Q: The target is bacterial holo-[acyl-carrier-protein] synthase: MPYLSGLGNDLVRIQRFRRFLEAGKTAILERLFTEEERSFCLAKKDPAPHFAVRFAAKEAFLKALGTGLRYGIRWQDMAVVRNPEGKPDLVLDGEAARLFEDRGHVRLLLSCSHDGDYAFATVVFEGN

The starting design is a 64-residue minibinder: LPATLEAYQILANRFLLVAKKGKDVDVASVPASGDATKDEMRAAAKKVLPAVDDSTPVTIERDN

In silico complex, binder last:
């Protein structure tokens, strides 16, 4: 029987990412996000909420896993993508994927929202 | 090469820490008081960003 094996959420101010964009902080965004994530966000009329919510999703994942960026996990090991119906999903690579599996987690669910100046994400892990 | 540390407030008591050393950029998120000093921020950064040491210059950008 599957069971809930992890839970994390994160809240972040959208204004911080708007300031990064306005100030041309491309190196920070390149460290935090994949090229595909950056291309998606920058295509939006207002990129800041989309960057903020992706950061919140990665933070929520790290909280659910309980590791932070330790054990060789990199920001680029986590990517928010869209499934064919347009729903956001979190895909894992590298050490993030390895530790997720080694700790007995088999499936990840992501939910994202933003309103006003805040972005919010929740990540739930399912174990078997 | 010497590192620099930039701290960016992302919530009332949470900061994004950015260590730069040459072309390398490293980023971590940490809890810290909204009025955390440069010394407190450097101490928090040393726990999570290997490039940061006791001599690393710090800048802090708060939301206000």

How does it sit?

A: Its strands lie across target helices and pair with a target strand at Arg13. Binder Tyr8, Ile10, Leu16, Val18 and Val27 cover a hydrophobic patch formed by target Phe20, Ile28, Leu32 and Phe55, while acidic binder residues meet nearby target arginines. All structures and effects here are computed predictions rather than measurements, and real binding may differ.

Q: What does the binder swap Ser29Arg do?

A: Ser29 only grazes target Phe55 and Glu59. The swap is expected to hurt badly. Arginine forms a salt bridge with target Glu59, but its bulk probably outweighs that gain.

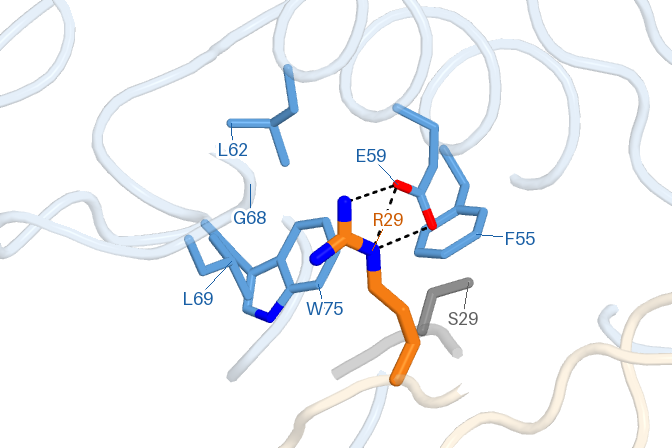
Ser29Arg is shown near target Phe55 and Glu59, with the old side chain gray, the new one orange and target residues blue. Throughout, dashed lines are the polar contacts of just the one model drawn; the description keeps to bonds found in a majority of the models.

Q: And Tyr8Trp, in the first strand?

A: Tyr8 rests against target Arg16, Phe20 and Ile28. Predicted affinity is much lower. Tryptophan trades target Ile28 for Lys25, and binder Glu61 loses its salt bridge to target Arg16, suggesting that the larger ring disturbs its surroundings.

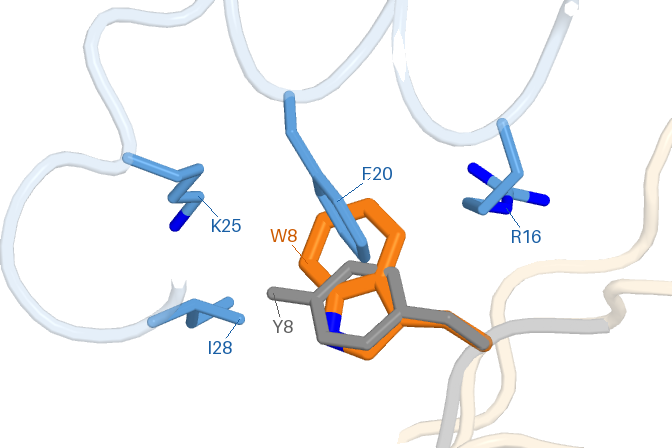
Tyr8Trp is shown with target Arg16, Phe20, Lys25 and Ile28.

Q: What about Val27Ile, in the third strand?

A: Val27 touches target Arg31 and Leu32, with a backbone hydrogen bond to Trp75. The variant is predicted to bind better and becomes the current lead. Isoleucine keeps those contacts and reaches target Ile28, its extra carbon apparently filling hydrophobic space. Binder Val25 also settles against target Arg31.

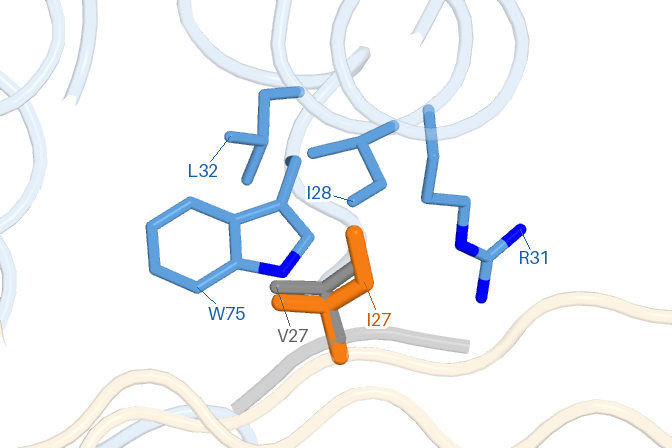
Val27Ile appears among target Ile28, Arg31, Leu32 and Trp75.

Q: On that lead, how does Gln9Tyr fare?

A: Gln9 makes a backbone hydrogen bond to target Arg16. The modelled interface deteriorates. That bond survives, but binder Ile10 loses its backbone pairing with target Arg13 and its contact with Arg16, so tyrosine may distort the strand edge.

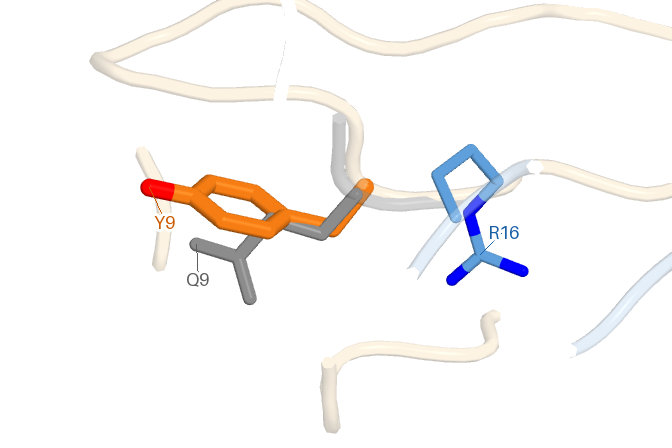
Gln9Tyr is shown beside target Arg16.

Q: And Leu16Gln, in the second strand?

A: Leu16 lies against target Phe20 and Phe55. This variant is predicted to bind far worse and cannot be placed reliably. Burying a polar amide against aromatic rings is probably costly.

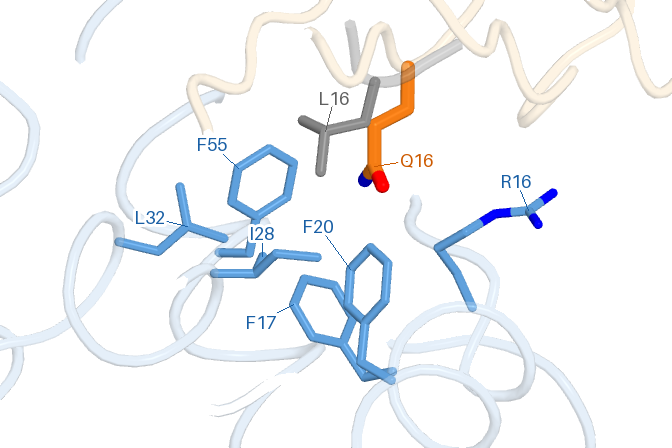
Leu16Gln is drawn with target residues including Phe17, Phe20 and Phe55.

Q: What happens with Ile27Gln?

A: Ile27 contacts target Ile28, Arg31 and Leu32. Predicted affinity is far lower, and the binding arrangement becomes uncertain. This spot likely needs a nonpolar side chain.

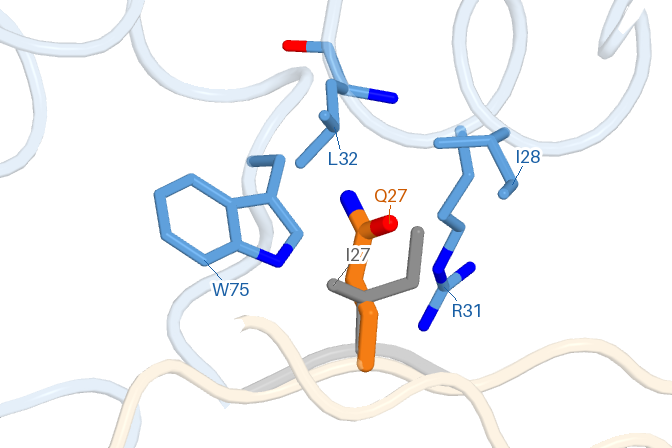
Ile27Gln is overlaid on the earlier design's pose near target Ile28, Arg31, Leu32 and Trp75.

Q: How about Val18Lys, in the second strand?

A: Val18 touches target Ile28. The swap is expected to hurt severely. No dependable pose emerges, plausibly because a long, charged side chain cannot fit a snug hydrophobic site.

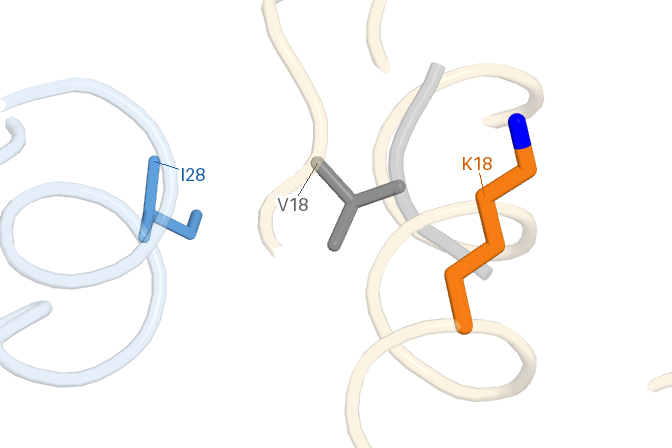
Val18Lys is overlaid on the earlier design's pose beside target Ile28.

Q: And Val18Ile?

A: Again valine's contact with target Ile28 is at stake. The modelled interface deteriorates sharply. Isoleucine keeps that contact, and binder Arg14 gains a salt bridge to target Glu59, so the contacts don't explain the loss. Space may be tight.

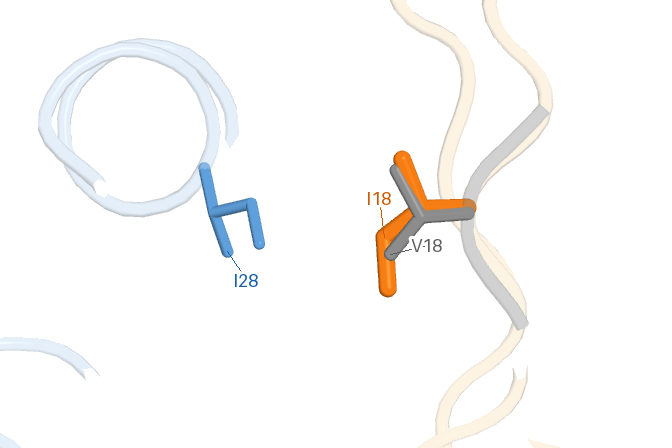
Val18Ile is shown against target Ile28.

Q: What does Ile27Leu do?

A: Ile27 nestles against target Ile28, Arg31 and Leu32. With leucine, the design is predicted to bind much worse. Those partners remain, but binder Val25 no longer leans on target Arg31, and binder Ser29 loses the hydrogen bond to target Glu59 that it has in the current lead. Branching next to the backbone, as in valine and isoleucine, may suit this strand better.

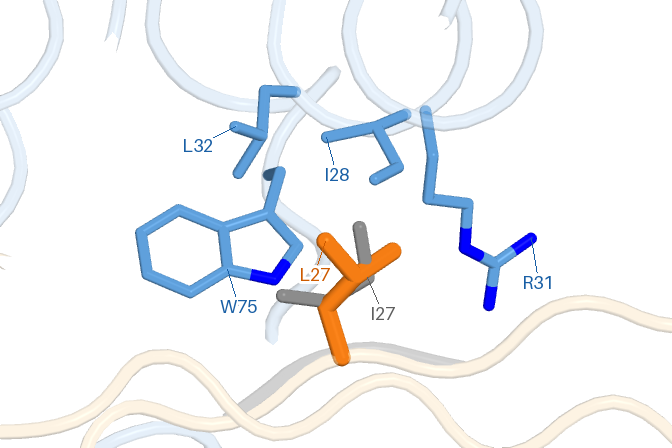
Ile27Leu appears among target Ile28, Arg31, Leu32 and Trp75.

Q: And nearby Val25Ser?

A: Val25 leans on target Arg31 and makes a backbone hydrogen bond to it. Predicted affinity is lower. Serine keeps only the bond, suggesting that valine's nonpolar contact contributes.

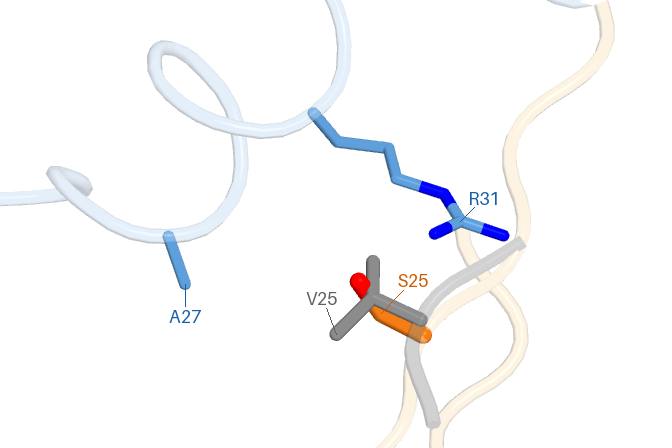
Val25Ser is shown with target Ala27 and Arg31.

Q: How does the Tyr8Ile trial go?

A: The tyrosine spans target Arg16, Phe20 and Ile28. Replacing it is expected to hurt greatly. Isoleucine misses target Ile28, and binder Ile10 loses its backbone pairing, although binder Glu6 gains a salt bridge to target Lys25. Both replacements at position 8 lose target Ile28, so tyrosine's shape seems important.

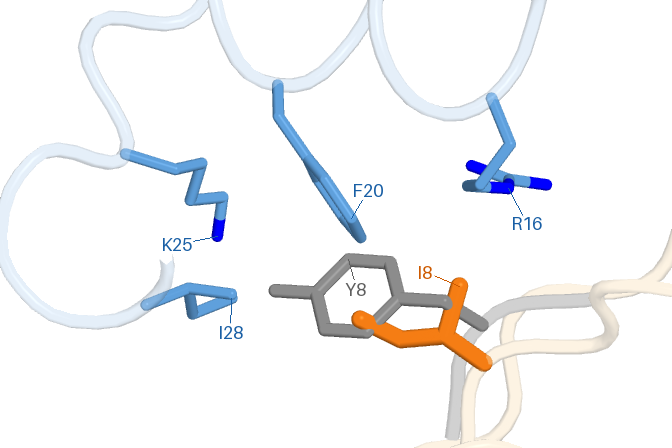
Tyr8Ile is drawn with target Arg16, Phe20, Lys25 and Ile28.

Q: What about Val18Leu?

A: Valine's partner is still target Ile28. The variant is predicted to bind far worse. Leucine touches it too, but binder Ser29 loses its bond to target Glu59. Every replacement tried here is larger than valine, which points to a size limit.

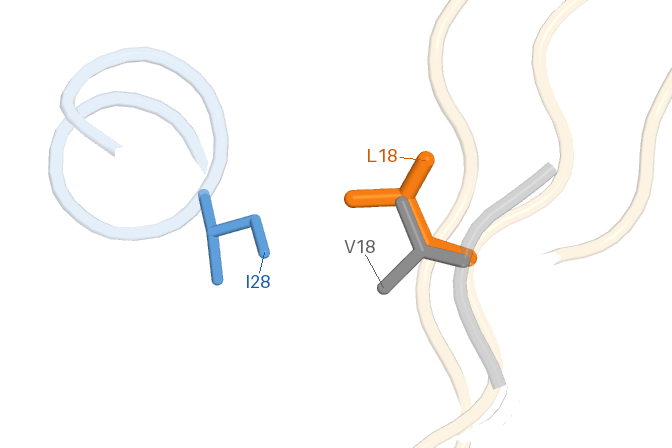
Val18Leu is shown beside target Ile28.

Q: And Asp26Glu, in the third strand?

A: Asp26 forms a salt bridge with target Arg31. Predicted affinity is about the same, so the current lead stays. Glutamate keeps the bridge, the flexible arginine presumably accommodating its length.

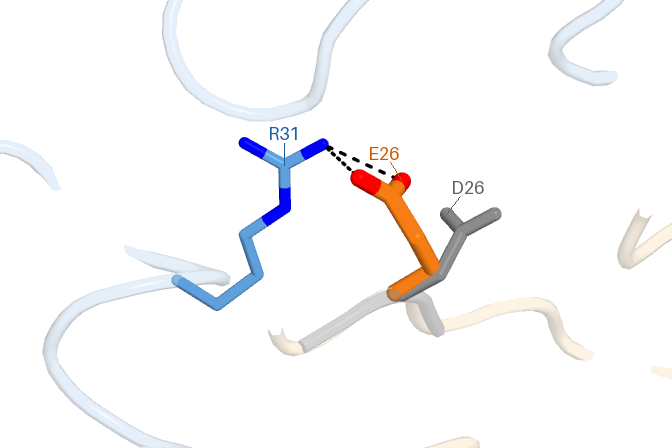
Asp26Glu appears next to target Arg31.

Q: What of Glu61Asp, in the fourth strand?

A: Glu61 lies along target Arg16, makes a backbone hydrogen bond to it, and pairs with the charges of target Arg16 and Arg19. The swap is expected to make little difference and is not kept. Aspartate loses the packing but retains the polar contacts, which may matter more.

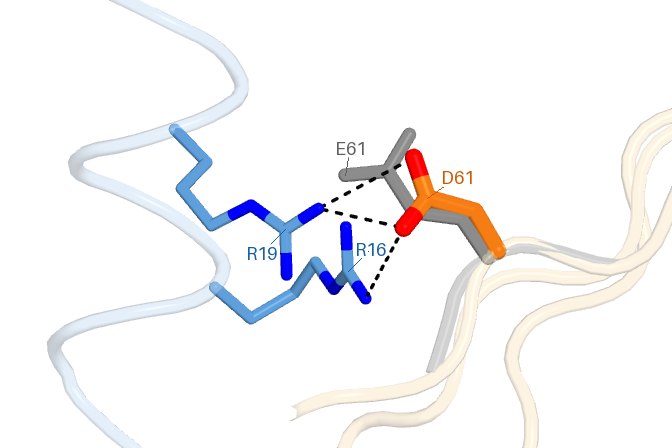
Glu61Asp is shown with target Arg16 and Arg19.

Q: How does Ile10Tyr fare, in the first strand?

A: Ile10 touches target Arg16 and Phe55 and pairs with the backbone of Arg13. The modelled interface improves, making this the current lead. Tyrosine preserves those contacts and adds target Val12, which binder Leu11 lets go. Binder Arg14 pairs with target Glu59 and no longer sits near the like charge of Lys63. The ring's wider coverage may be the cause, since that salt bridge also appears in variants that bring no gain.

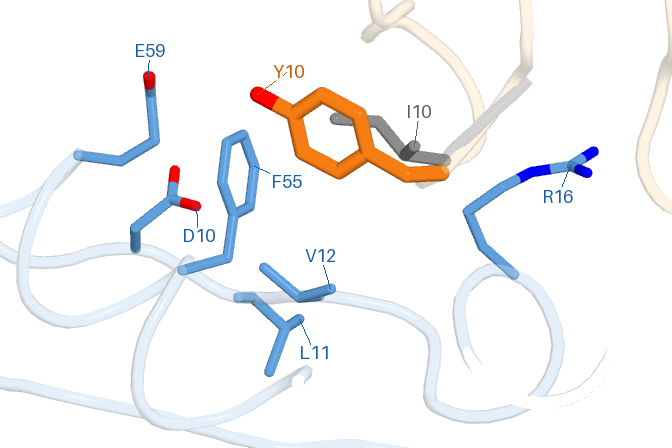
Ile10Tyr is drawn with target residues including Val12, Arg16, Phe55 and Glu59.

Q: And Pro31Asp, in the third strand?

A: Pro31 has no consistent contact with the target. Predicted affinity is essentially unchanged, and proline stays. Aspartate finds no partner either, probably being too distant.

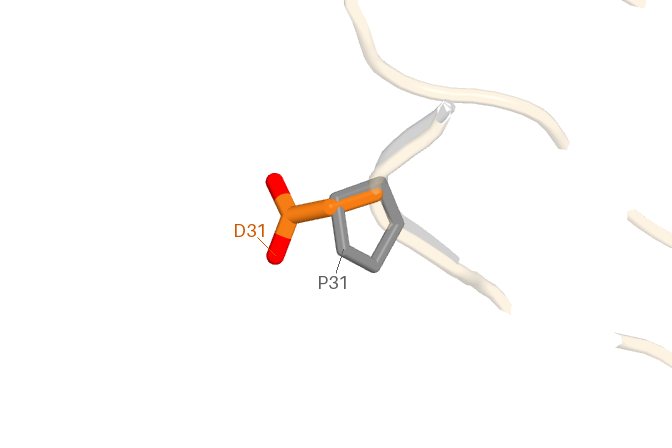
Pro31Asp is shown with no target residue close enough to draw.

Q: What does Ser29Asp do?

A: Ser29 hydrogen-bonds to target Glu59. The swap is expected to hurt a great deal, leaving no trustworthy pose. Repulsion between the acids is plausible, and given the arginine result, a small neutral residue seems to fit best.

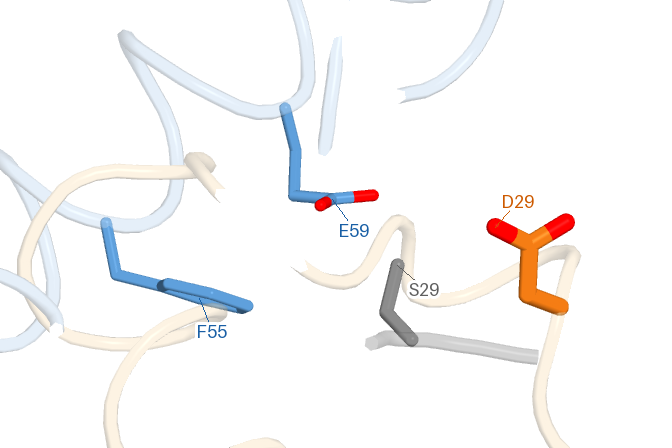
Ser29Asp is overlaid on the earlier design's pose near target Phe55 and Glu59.

Q: How about Asp26Asn?

A: Asp26 pairs with the charge of target Arg31. The variant is predicted to bind about equally well and is not kept. Asparagine makes a hydrogen bond instead, suggesting that a polar partner suffices.

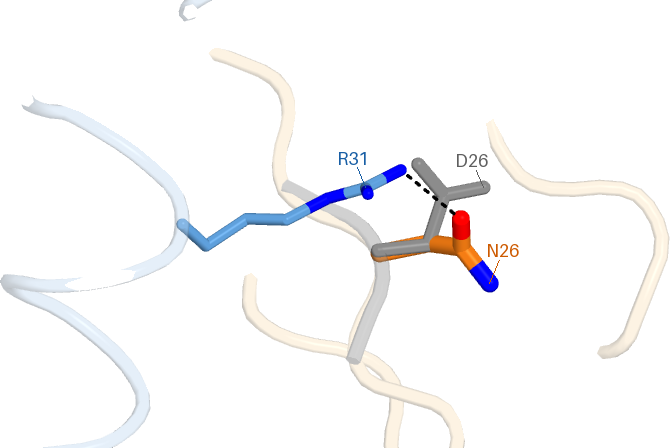
Asp26Asn appears beside target Arg31.

Q: And Lys20Tyr, in the second strand?

A: Lys20 has no lasting target contact in the current lead. Predicted affinity is higher, and the swap is kept. Tyrosine only brushes target Ile28, so contacts explain little. Removing a positive charge that sits near target Lys25 in the starting design might contribute.

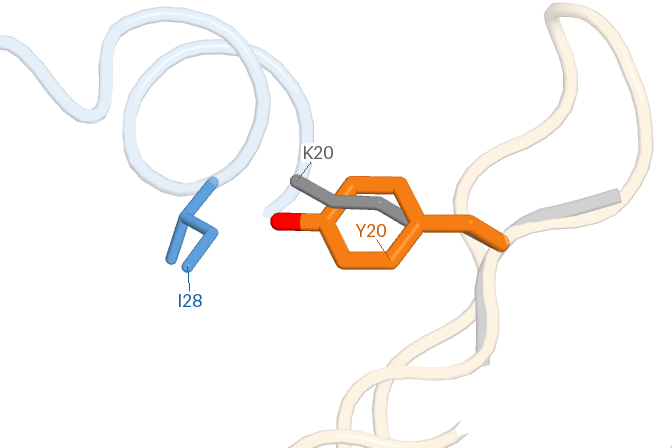
Lys20Tyr is shown near target Ile28.

Q: Which design comes out best?

A: The one carrying Val27Ile, Ile10Tyr and Lys20Tyr: LPATLEAYQYLANRFLLVAYKGKDVDIASVPASGDATKDEMRAAAKKVLPAVDDSTPVTIERDN

It is predicted to bind far better than the start, with a confidently modelled interface.

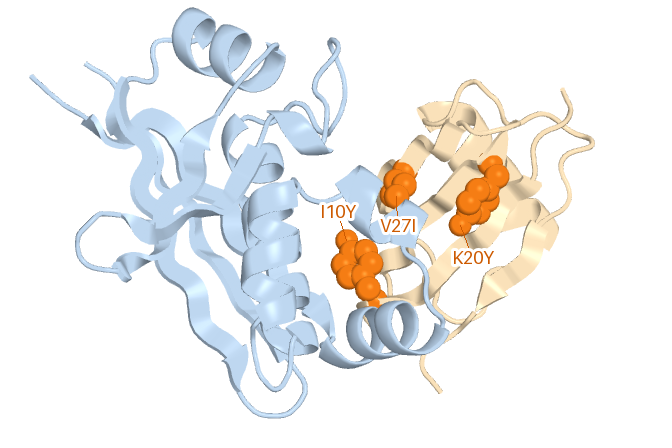
The final complex shows the target in pale blue and the binder in pale orange, with side chains changed from the start as orange spheres.

Q: What does this target want from a binder?

A: The predictions favor a closely fitted cover for its hydrophobic patch: binder Tyr8 over target Phe20 and Ile28, Tyr10 against target Val12 and Phe55, Leu16 against both phenylalanines, and Val18 and Ile27 at target Ile28. They also favor valine at binder position 25, tyrosine over lysine at 20, and a small neutral hydrogen-bonding residue at 29.

Around that core, the best modelled interface keeps the backbone pairing with target Arg13. Binder Asp26, Glu61 and Asp63 meet target arginines, with latitude in length at 26 and 61 and in charge at 26. The predictions argue against polar residues at 16 and 27, charge at 29, anything larger than valine at 18, and reshaping Tyr8. Even moving a branch, as in Ile27Leu, carries a large predicted cost.